Tuning a minibinder against a bacterial nucleotidyltransferase family protein

The target is a bacterial nucleotidyltransferase family protein, or possibly one domain of it: MGQTAAQPRGLLRRGPSEYARRQRPSPSERVKAMILAAGRGTRLRPLTDATPKAMVPFADKPLLEHIVRLLAQHGFDDLVINLHHLPQVITDYFGDGRARGVSITYSLEDELLGTAGAVRRVADHLDGPFLVYYGDNLTNFDLGDLWQTHQREGEIASIGLLWMDDPTTRGIIGLDAHHRIERFIEKPRPDQVFDNYWVNAGIYALQPEILNHIPPDTPCDFSEVFADLLSAGRPLLGHPLRGQLLSTDTPERYRHACQCVDSGAFALP

The starting design is a minibinder of 73 residues: MKTEEELEKELEELLEKLGKTDDLKEALKYWMQFMKTAVEYEKRFGKEVKGRQKAFDLFRNVVEKQFEREKKQ

Predicted structure:
């Protein structure tokens, strides 16, 4: 039995992908993304008592399947998915990802590590540029545009931005004339808001160097990492995303998301 | 290994079970089984499963009943 081997040391450190990367590095062989799917989903109870938030049914598929399909559509074929709540629901459904034209590696977290901590845990898998996608958002964004811009500009991080009229539940982003991030206000107060804002869409294109800025084995969110990088004078690129985002993390938002798909107000990708 | 017809029958049976339950855990179990079977069917036979929207609509009805029960408590 390999029960102790499933602990934090993670078989991911010595997985086939790490070995293959060292033997055959190829810029276009595999394009990496990490889906953050370990959220508890407590605000979506009782639905999430029986399934992870990322696996709630939405339209004709689980939410996470929409995300995997979107990533595959844009050429991201080497996926890592972190797990916490009811992990077998996800692993039984997706397996190794081959039925969907991707490779899926799973990272089980006994304790939640936050968004950046989860990425740091699988650093051995992330030896080149990679995308991070928050697994509780349904989107139809042009991820290829974000990816190509990131590769061209070469900054440590390119943060997907969404234009919205109520940013108090997301961080506000101020940009300079060159699309570099000047300001990041996590969870702004009402007196810190204007009519409309660029907000963090929960989608990032990152260089592997960013892993050096995330403490290992420590709960850490990307908002902390980005704030620290900005304070240290590192430029971060903001990337306006074309498309739509629907959150599904409360019963009201879930119902709204379903209504938007039913009416055609949200175009499934 | 199940035949195309056996998978189609399984999908129909799951839709029936999904339509008869008011229990959220059961509904989710049947919906997940429906989706796993649908993925296998589509992979092996190159055809889209027809009942996906119906399965979701039936599941959504159970979710709405559950949310209404929570509001009354």
């Amino acid at each position: 039995m390999g029960q102790t081997a499933a602990q934090p040391r993670g078989l991911l450190r010595r997985g086939p992908s790490e070995y293959a990367r060292r033997q055959r590095p190829s810029p276009s062989e595999r394009v990496k993304a990490m889906i953050l799917a370990a959220g508890r989903g407590t605000r979506l109870r009782p639905l999430t008592d029986a399934t992870p938030k990322a696996m709630v049914p939405f339209a004709d598929k689980p939410l996470l399947e929409h995300i995997v399909r979107l990533l595959a559509q844009h050429g991201f074929d080497d996926l890592v998915i972190n797990l916490h709540h009811l992990p077998q629901v996800i692993t039984d459904y997706f397996g190794d990802g081959r039925a969907r034209g991707v490779s899926i590696t799973y990272s089980l977290e006994d304790e939640l590590l936050g968004t950046a901590g989860a990425v740091r845990r699988v650093a051995d898998h992330l030896d080149g540029p990679f995308l991070v996608y928050y697994g509780d958002n349904l989107t139809n964004f042009d991820l290829g545009d974000l990816w190509q811009t990131h590769q061209r500009e070469g900054e440590i991080a390119s943060i997907g931005l969404l234009w919205m009229d109520d940013p108090t539940t997301r961080g506000i982003i101020g940009l300079d004339a060159h699309h570099r991030i000047e300001r990041f206000i996590e969870k702004p107060r009402p007196d810190q808001v204007f009519d409309n804002y660029w907000v963090n869409a929960g989608i990032y294109a990152l260089q592997p160097e960013i892993l050096n800025h995330i403490p290992p084995d420590t709960p850490c969110d990307f908002s902390e990492v980005f704030a620290d990088l900005l304070s240290a004078g590192r430029p971060l690129l903001g990337h306006p995303l074309r498309g739509q985002l629907l959150s599904t993390d409360t019963p009201e938002r879930y119902r709204h998301a379903c209504q938007c798909v039913d009416s055609g107000a949200f175009a499934l990708p | 290994m199940k035949t195309e017809e056996e998978l189609e029958k399984e999908l129909e049976e799951l839709l029936e079970k999904l339509g008869k339950t008011d229990d959220l855990k059961e509904a989710l179990k049947y919906w997940m089984q429906f989706m796993k079977t649908a993925v296998e069917y589509e992979k092996r036979f190159g055809k889209e499963v027809k009942g996906r929207q119906k399965a979701f609509d039936l599941f959504r009805n159970v979710v709405e009943k559950q949310f209404e029960r929570e509001k009354k408590q």

Two binder helices cover the site. From helix 2, L24, L28, W31, M32 and M35 meet a largely nonpolar target surface that includes P46, L47, A50, M55, P57, P62 and Y93. From helix 3, F56 and F59 join them around target P57, F67 rests against target P251, and R60 and E64 form salt bridges with target D262 and R255. All structures and outcomes here are computed predictions, untested in the lab.

What does E64L/F67Y do to the starting design? It is predicted to weaken binding. The new tyrosine hydrogen-bonds to the backbone of target L44, but leucine cannot replace the salt bridge to target R255 and finds no lasting partner. The lost charge pair may outweigh the new bond, though the two effects cannot be separated.

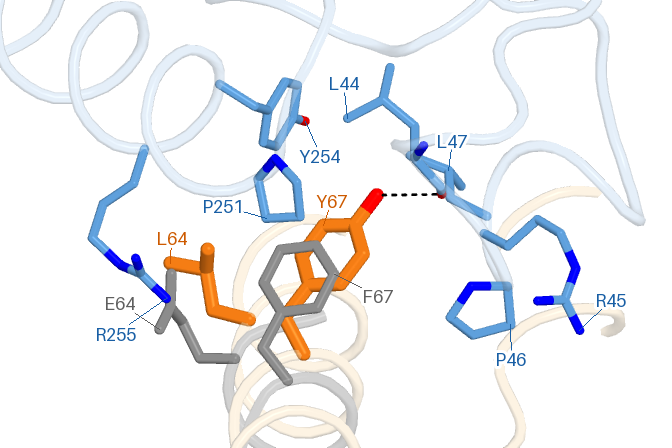
F67Y and E64L near target L44, P46, P251 and R255, with old side chains gray, new ones orange and target residues blue. The close-ups each come from a single predicted structure, whose polar contacts are dashed; the text counts only contacts that most of the models share.

How does R60L fare? It scores below the starting design. Leucine still touches target C258, but has no positive charge to pair with target D262, which probably explains the drop.

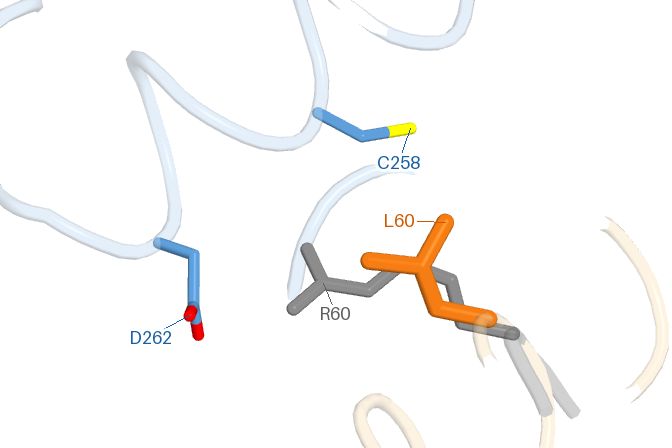
R60L beside target C258 and D262.

What about M32L/F67G? Predicted binding is about the same, and the pair is not kept. Binder residue 32 trades target M55 for P62 while staying on Y93. Glycine gives up the ring's contacts with target P251 and R255, and binder E64 loses its salt bridge. The contacts do not explain why these losses cost so little.

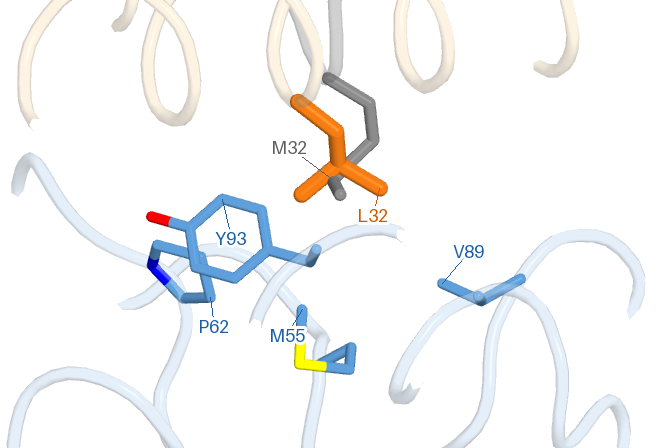
M32L among target M55, P62, V89 and Y93.

Does K25I/V39Y help? This variant is expected to be a weaker binder. Both positions previously only grazed the target. Now isoleucine meets target A50, while tyrosine lies against target A99 and R100 and hydrogen-bonds to the A99 backbone. Binder M35 slips off target K61, but the contacts offer no clear reason for the decline.

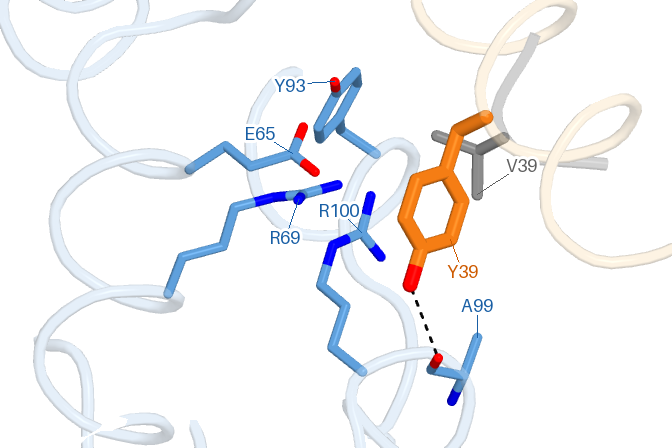
V39Y near target Y93, A99 and R100.

What happens with R60L/F67G? It scores far below the starting design, and the binder can no longer be placed reliably on the target. The substitutions remove both the charge facing target D262 and the ring facing target P251 and R255. Losing two holds along helix 3 may be too much.

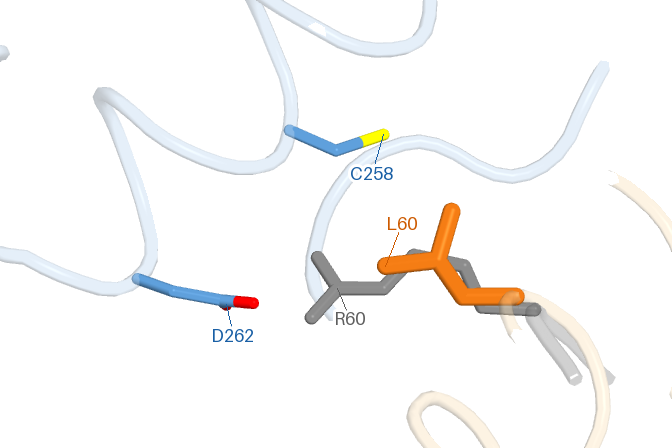
The R60L site with target C258 and D262.

And W31F/R60L? The pair is predicted to weaken binding greatly. The bridge to target D262 disappears again, and where tryptophan spanned target P57, K61 and P62, phenylalanine reaches only P57. Since R60L alone costs less, the smaller ring probably adds to the damage.

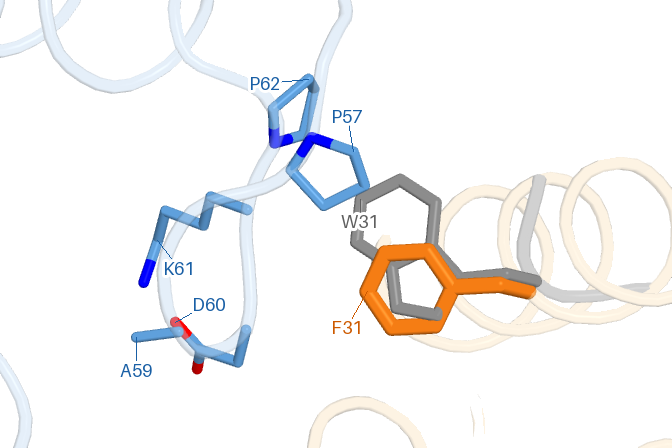
W31F beside target P57, K61 and P62.

How does the polar substitution R60Q compare? It scores below the starting design. Glutamine hydrogen-bonds to target Y254 but leaves target C258 and D262. With both a nonpolar and a neutral polar replacement falling short, this position appears to benefit from arginine's charge and reach.

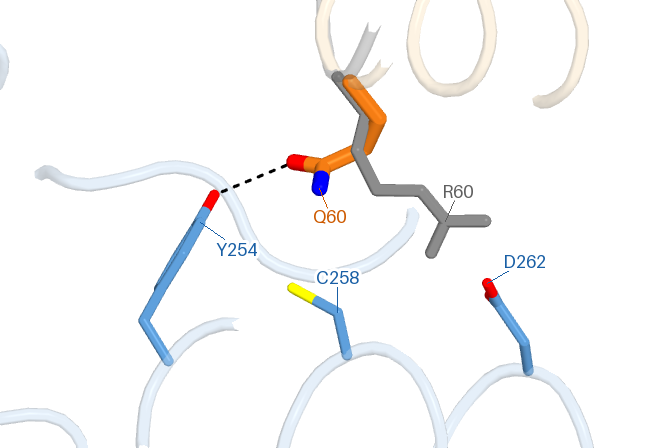
R60Q with target Y254, C258 and D262.

What is the effect of L28R? The variant is expected to be a much weaker binder, and its position on the target becomes uncertain. The original leucine nestles among target A50, T51 and P57. That patch offers no negative charge, so burying a long, charged arginine there is likely to be costly.

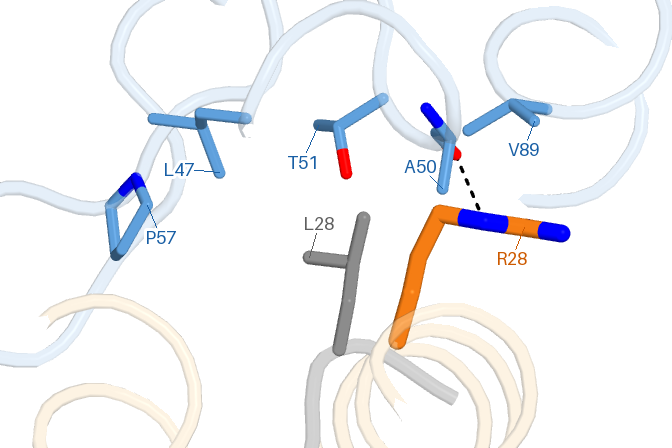
L28R among target L47, A50, T51 and P57.

Where does R52L/E64R land? It scores far below the starting design, with no dependable bound arrangement. Leucine cannot make the hydrogen bond that binder R52 donates to the backbone of target D60, and E64R puts a positive charge where a negative one paired with target R255. Either or both could be responsible.

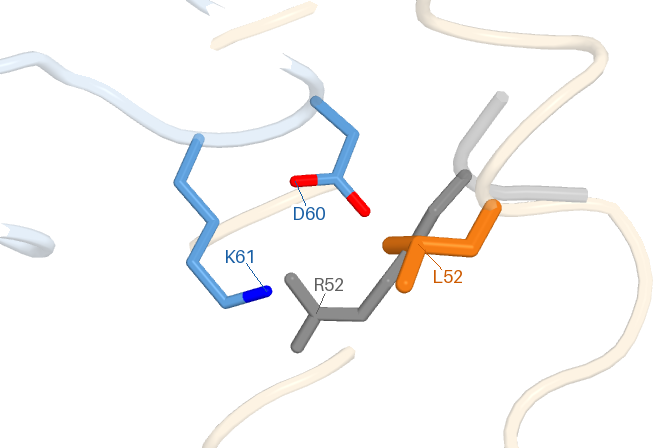
R52L beside target D60 and K61.

What comes of W31M/F67K? It is predicted to weaken binding sharply, leaving no trustworthy model of the complex. Two aromatic rings go at once, one from target P57, K61 and P62 and the other from target P251 and R255. Flexible chains may cover these surfaces poorly, and R255 may repel the lysine.

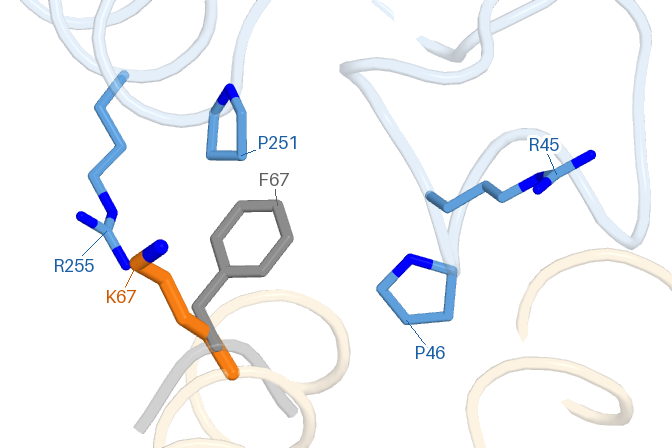
F67K, laid onto the earlier design's pose, near target P46, P251 and R255.

Does L24P make a difference? It scores about level with the starting design, which remains the best design so far. Proline only brushes target P46 and L47, where leucine sat firmly. Binder L28 and V63 pick up contact with target L47, perhaps compensating.

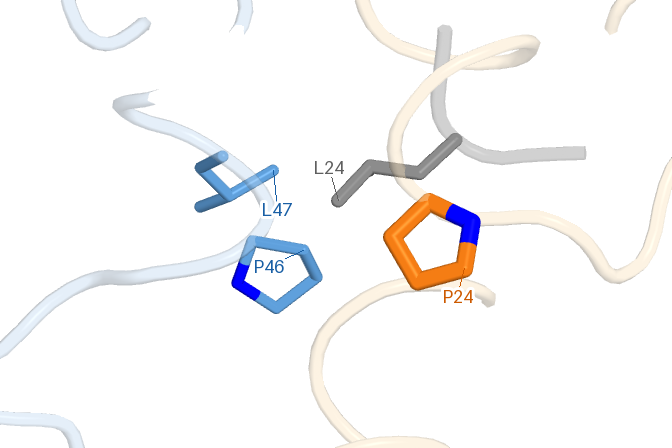
L24P next to target P46 and L47.

How about Q53K/F67W? This pair is predicted to strengthen binding and becomes the best design so far. Tryptophan keeps phenylalanine's contacts with target P251 and R255 and extends to target L44 and Y254, while binder F56 also reaches Y254. Binder residue 53 has no stable target contact before or after, so the broader ring is the likelier contributor, although this variant does not isolate it.

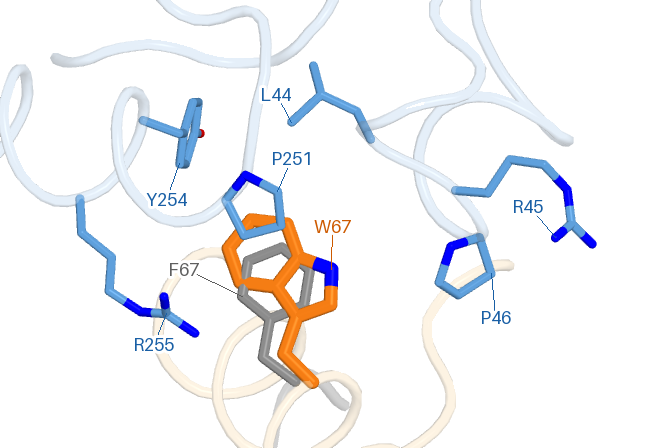
F67W among target L44, P251, Y254 and R255.

What does W67F/K71I do to that design? It scores below the best design so far. Phenylalanine retreats to target P251 and R255, giving up L44 and Y254, and neither side chain at binder position 71 engages the target steadily. This again suggests that the larger ring matters, though K71I may contribute.

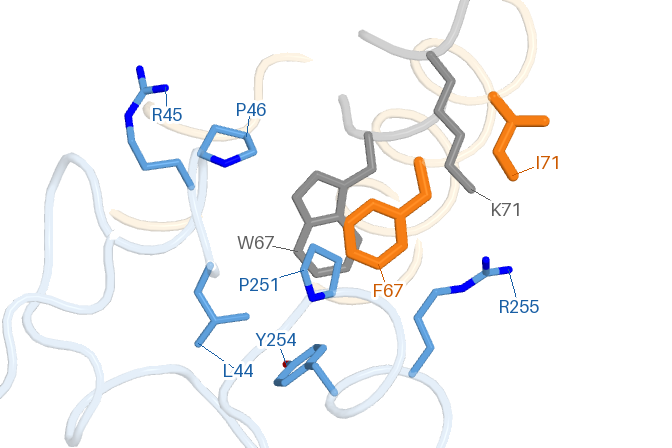
W67F and K71I, shown with target L44, P251, Y254 and R255.

What follows from M35A? The variant is expected to be a stronger binder, and the substitution is carried forward. Methionine leaned on target Y93, whereas alanine only skims target D60, P62 and Y93. Meanwhile binder W31 gains contact with target D60, and binder K36 hydrogen-bonds to the backbone of target D92. A smaller side chain may let its neighbors on helix 2 settle more closely.

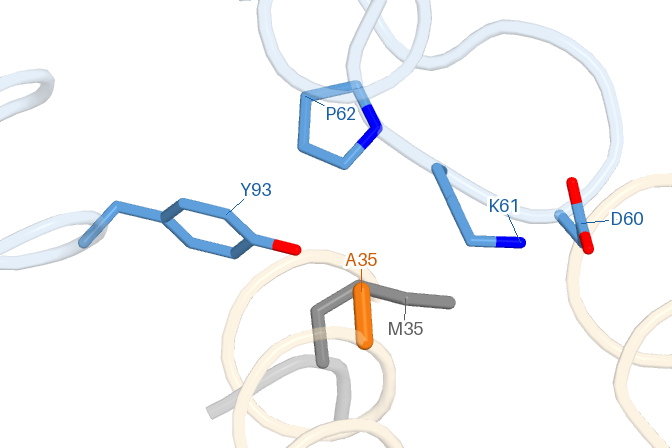
M35A near target D60, P62 and Y93.

How does W67K turn out? It is predicted to weaken binding, so tryptophan stays. In the best design so far, the ring lies against target L44, P251 and Y254 and hydrogen-bonds to the backbone of target R45. Lysine loses all of this and brings a positive charge close to target R255. Lost packing and repulsion probably both count.

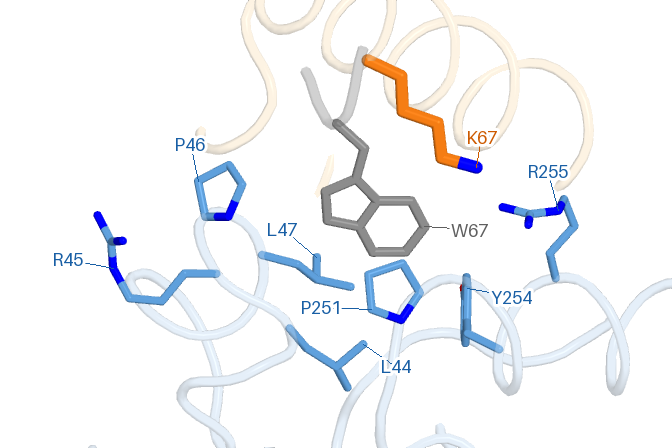
W67K with target L44, R45, P251, Y254 and R255.

What does W31Y/K43F bring? It scores above the best design so far and takes its place. Tyrosine keeps the packing against target P57 and P62 and adds a hydrogen bond to the backbone of target K61, something the phenylalanine tried at this position has no hydroxyl to make. Binder F43 touches target A99, as lysine did, and may suit that nonpolar residue better. Binder A35 also settles onto target P62 and Y93. Neither substitution can be credited alone.

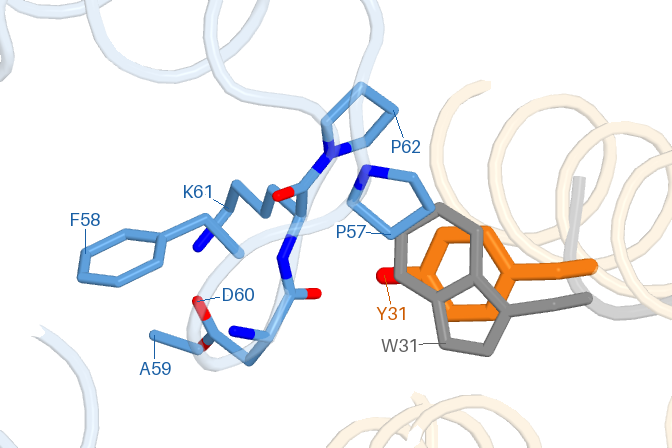
W31Y beside target P57, K61 and P62.

Does M32T change things? Predicted binding is essentially unchanged, and methionine is retained. It lies against target M55, P57 and P62, while the shorter threonine makes only glancing contact with target M55 and Y93. Together with the earlier leucine variant, this suggests a tolerant position.

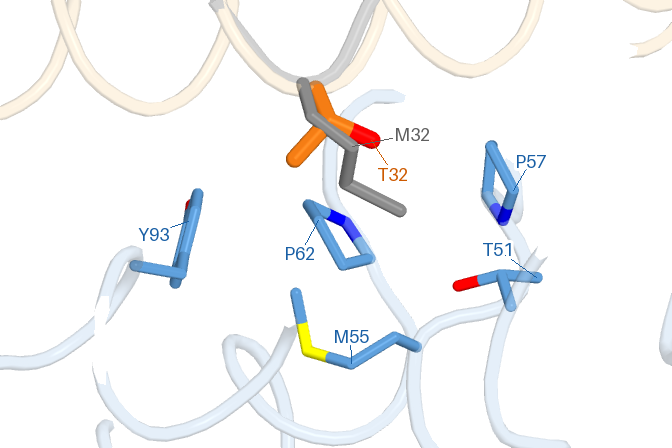
M32T among target M55, P57, P62 and Y93.

The best design overall carries W31Y/M35A/K43F/Q53K/F67W. It scores far above the starting design, and its interface is predicted with confidence. Its sequence is: MKTEEELEKELEELLEKLGKTDDLKEALKYYMQFAKTAVEYEFRFGKEVKGRKKAFDLFRNVVEKQWEREKKQ

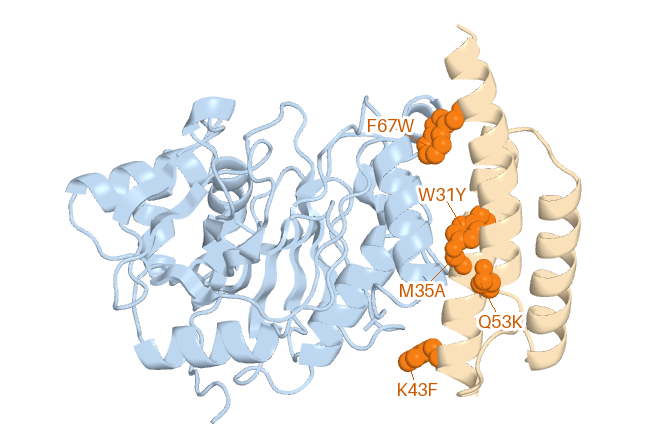
The final complex, with the target pale blue, the binder pale orange and the side chains that differ from the start as orange spheres.

Against this target, the predictions favor a nonpolar center around target P57, supplied by binder L28, Y31, F56 and F59, though the last two were never varied. Binder position 31 appears to want a ring that spans target P57 and P62, with tyrosine adding a backbone hydrogen bond. One turn along, position 35 does better with alanine than with methionine. At binder position 67 they favor tryptophan, broad enough to cover target L44, P251 and Y254.

Around that center, the predictions favor keeping binder R60 opposite target D262 and, on the less direct evidence of paired substitutions, binder E64 opposite target R255 and binder R52 on the backbone of target D60. Binder positions 24 and 32 look more forgiving. The changes to avoid are arginine at 28, a positive charge facing target R255, and a neutral residue at 60, especially when the ring at 31 or 67 is also reduced or removed.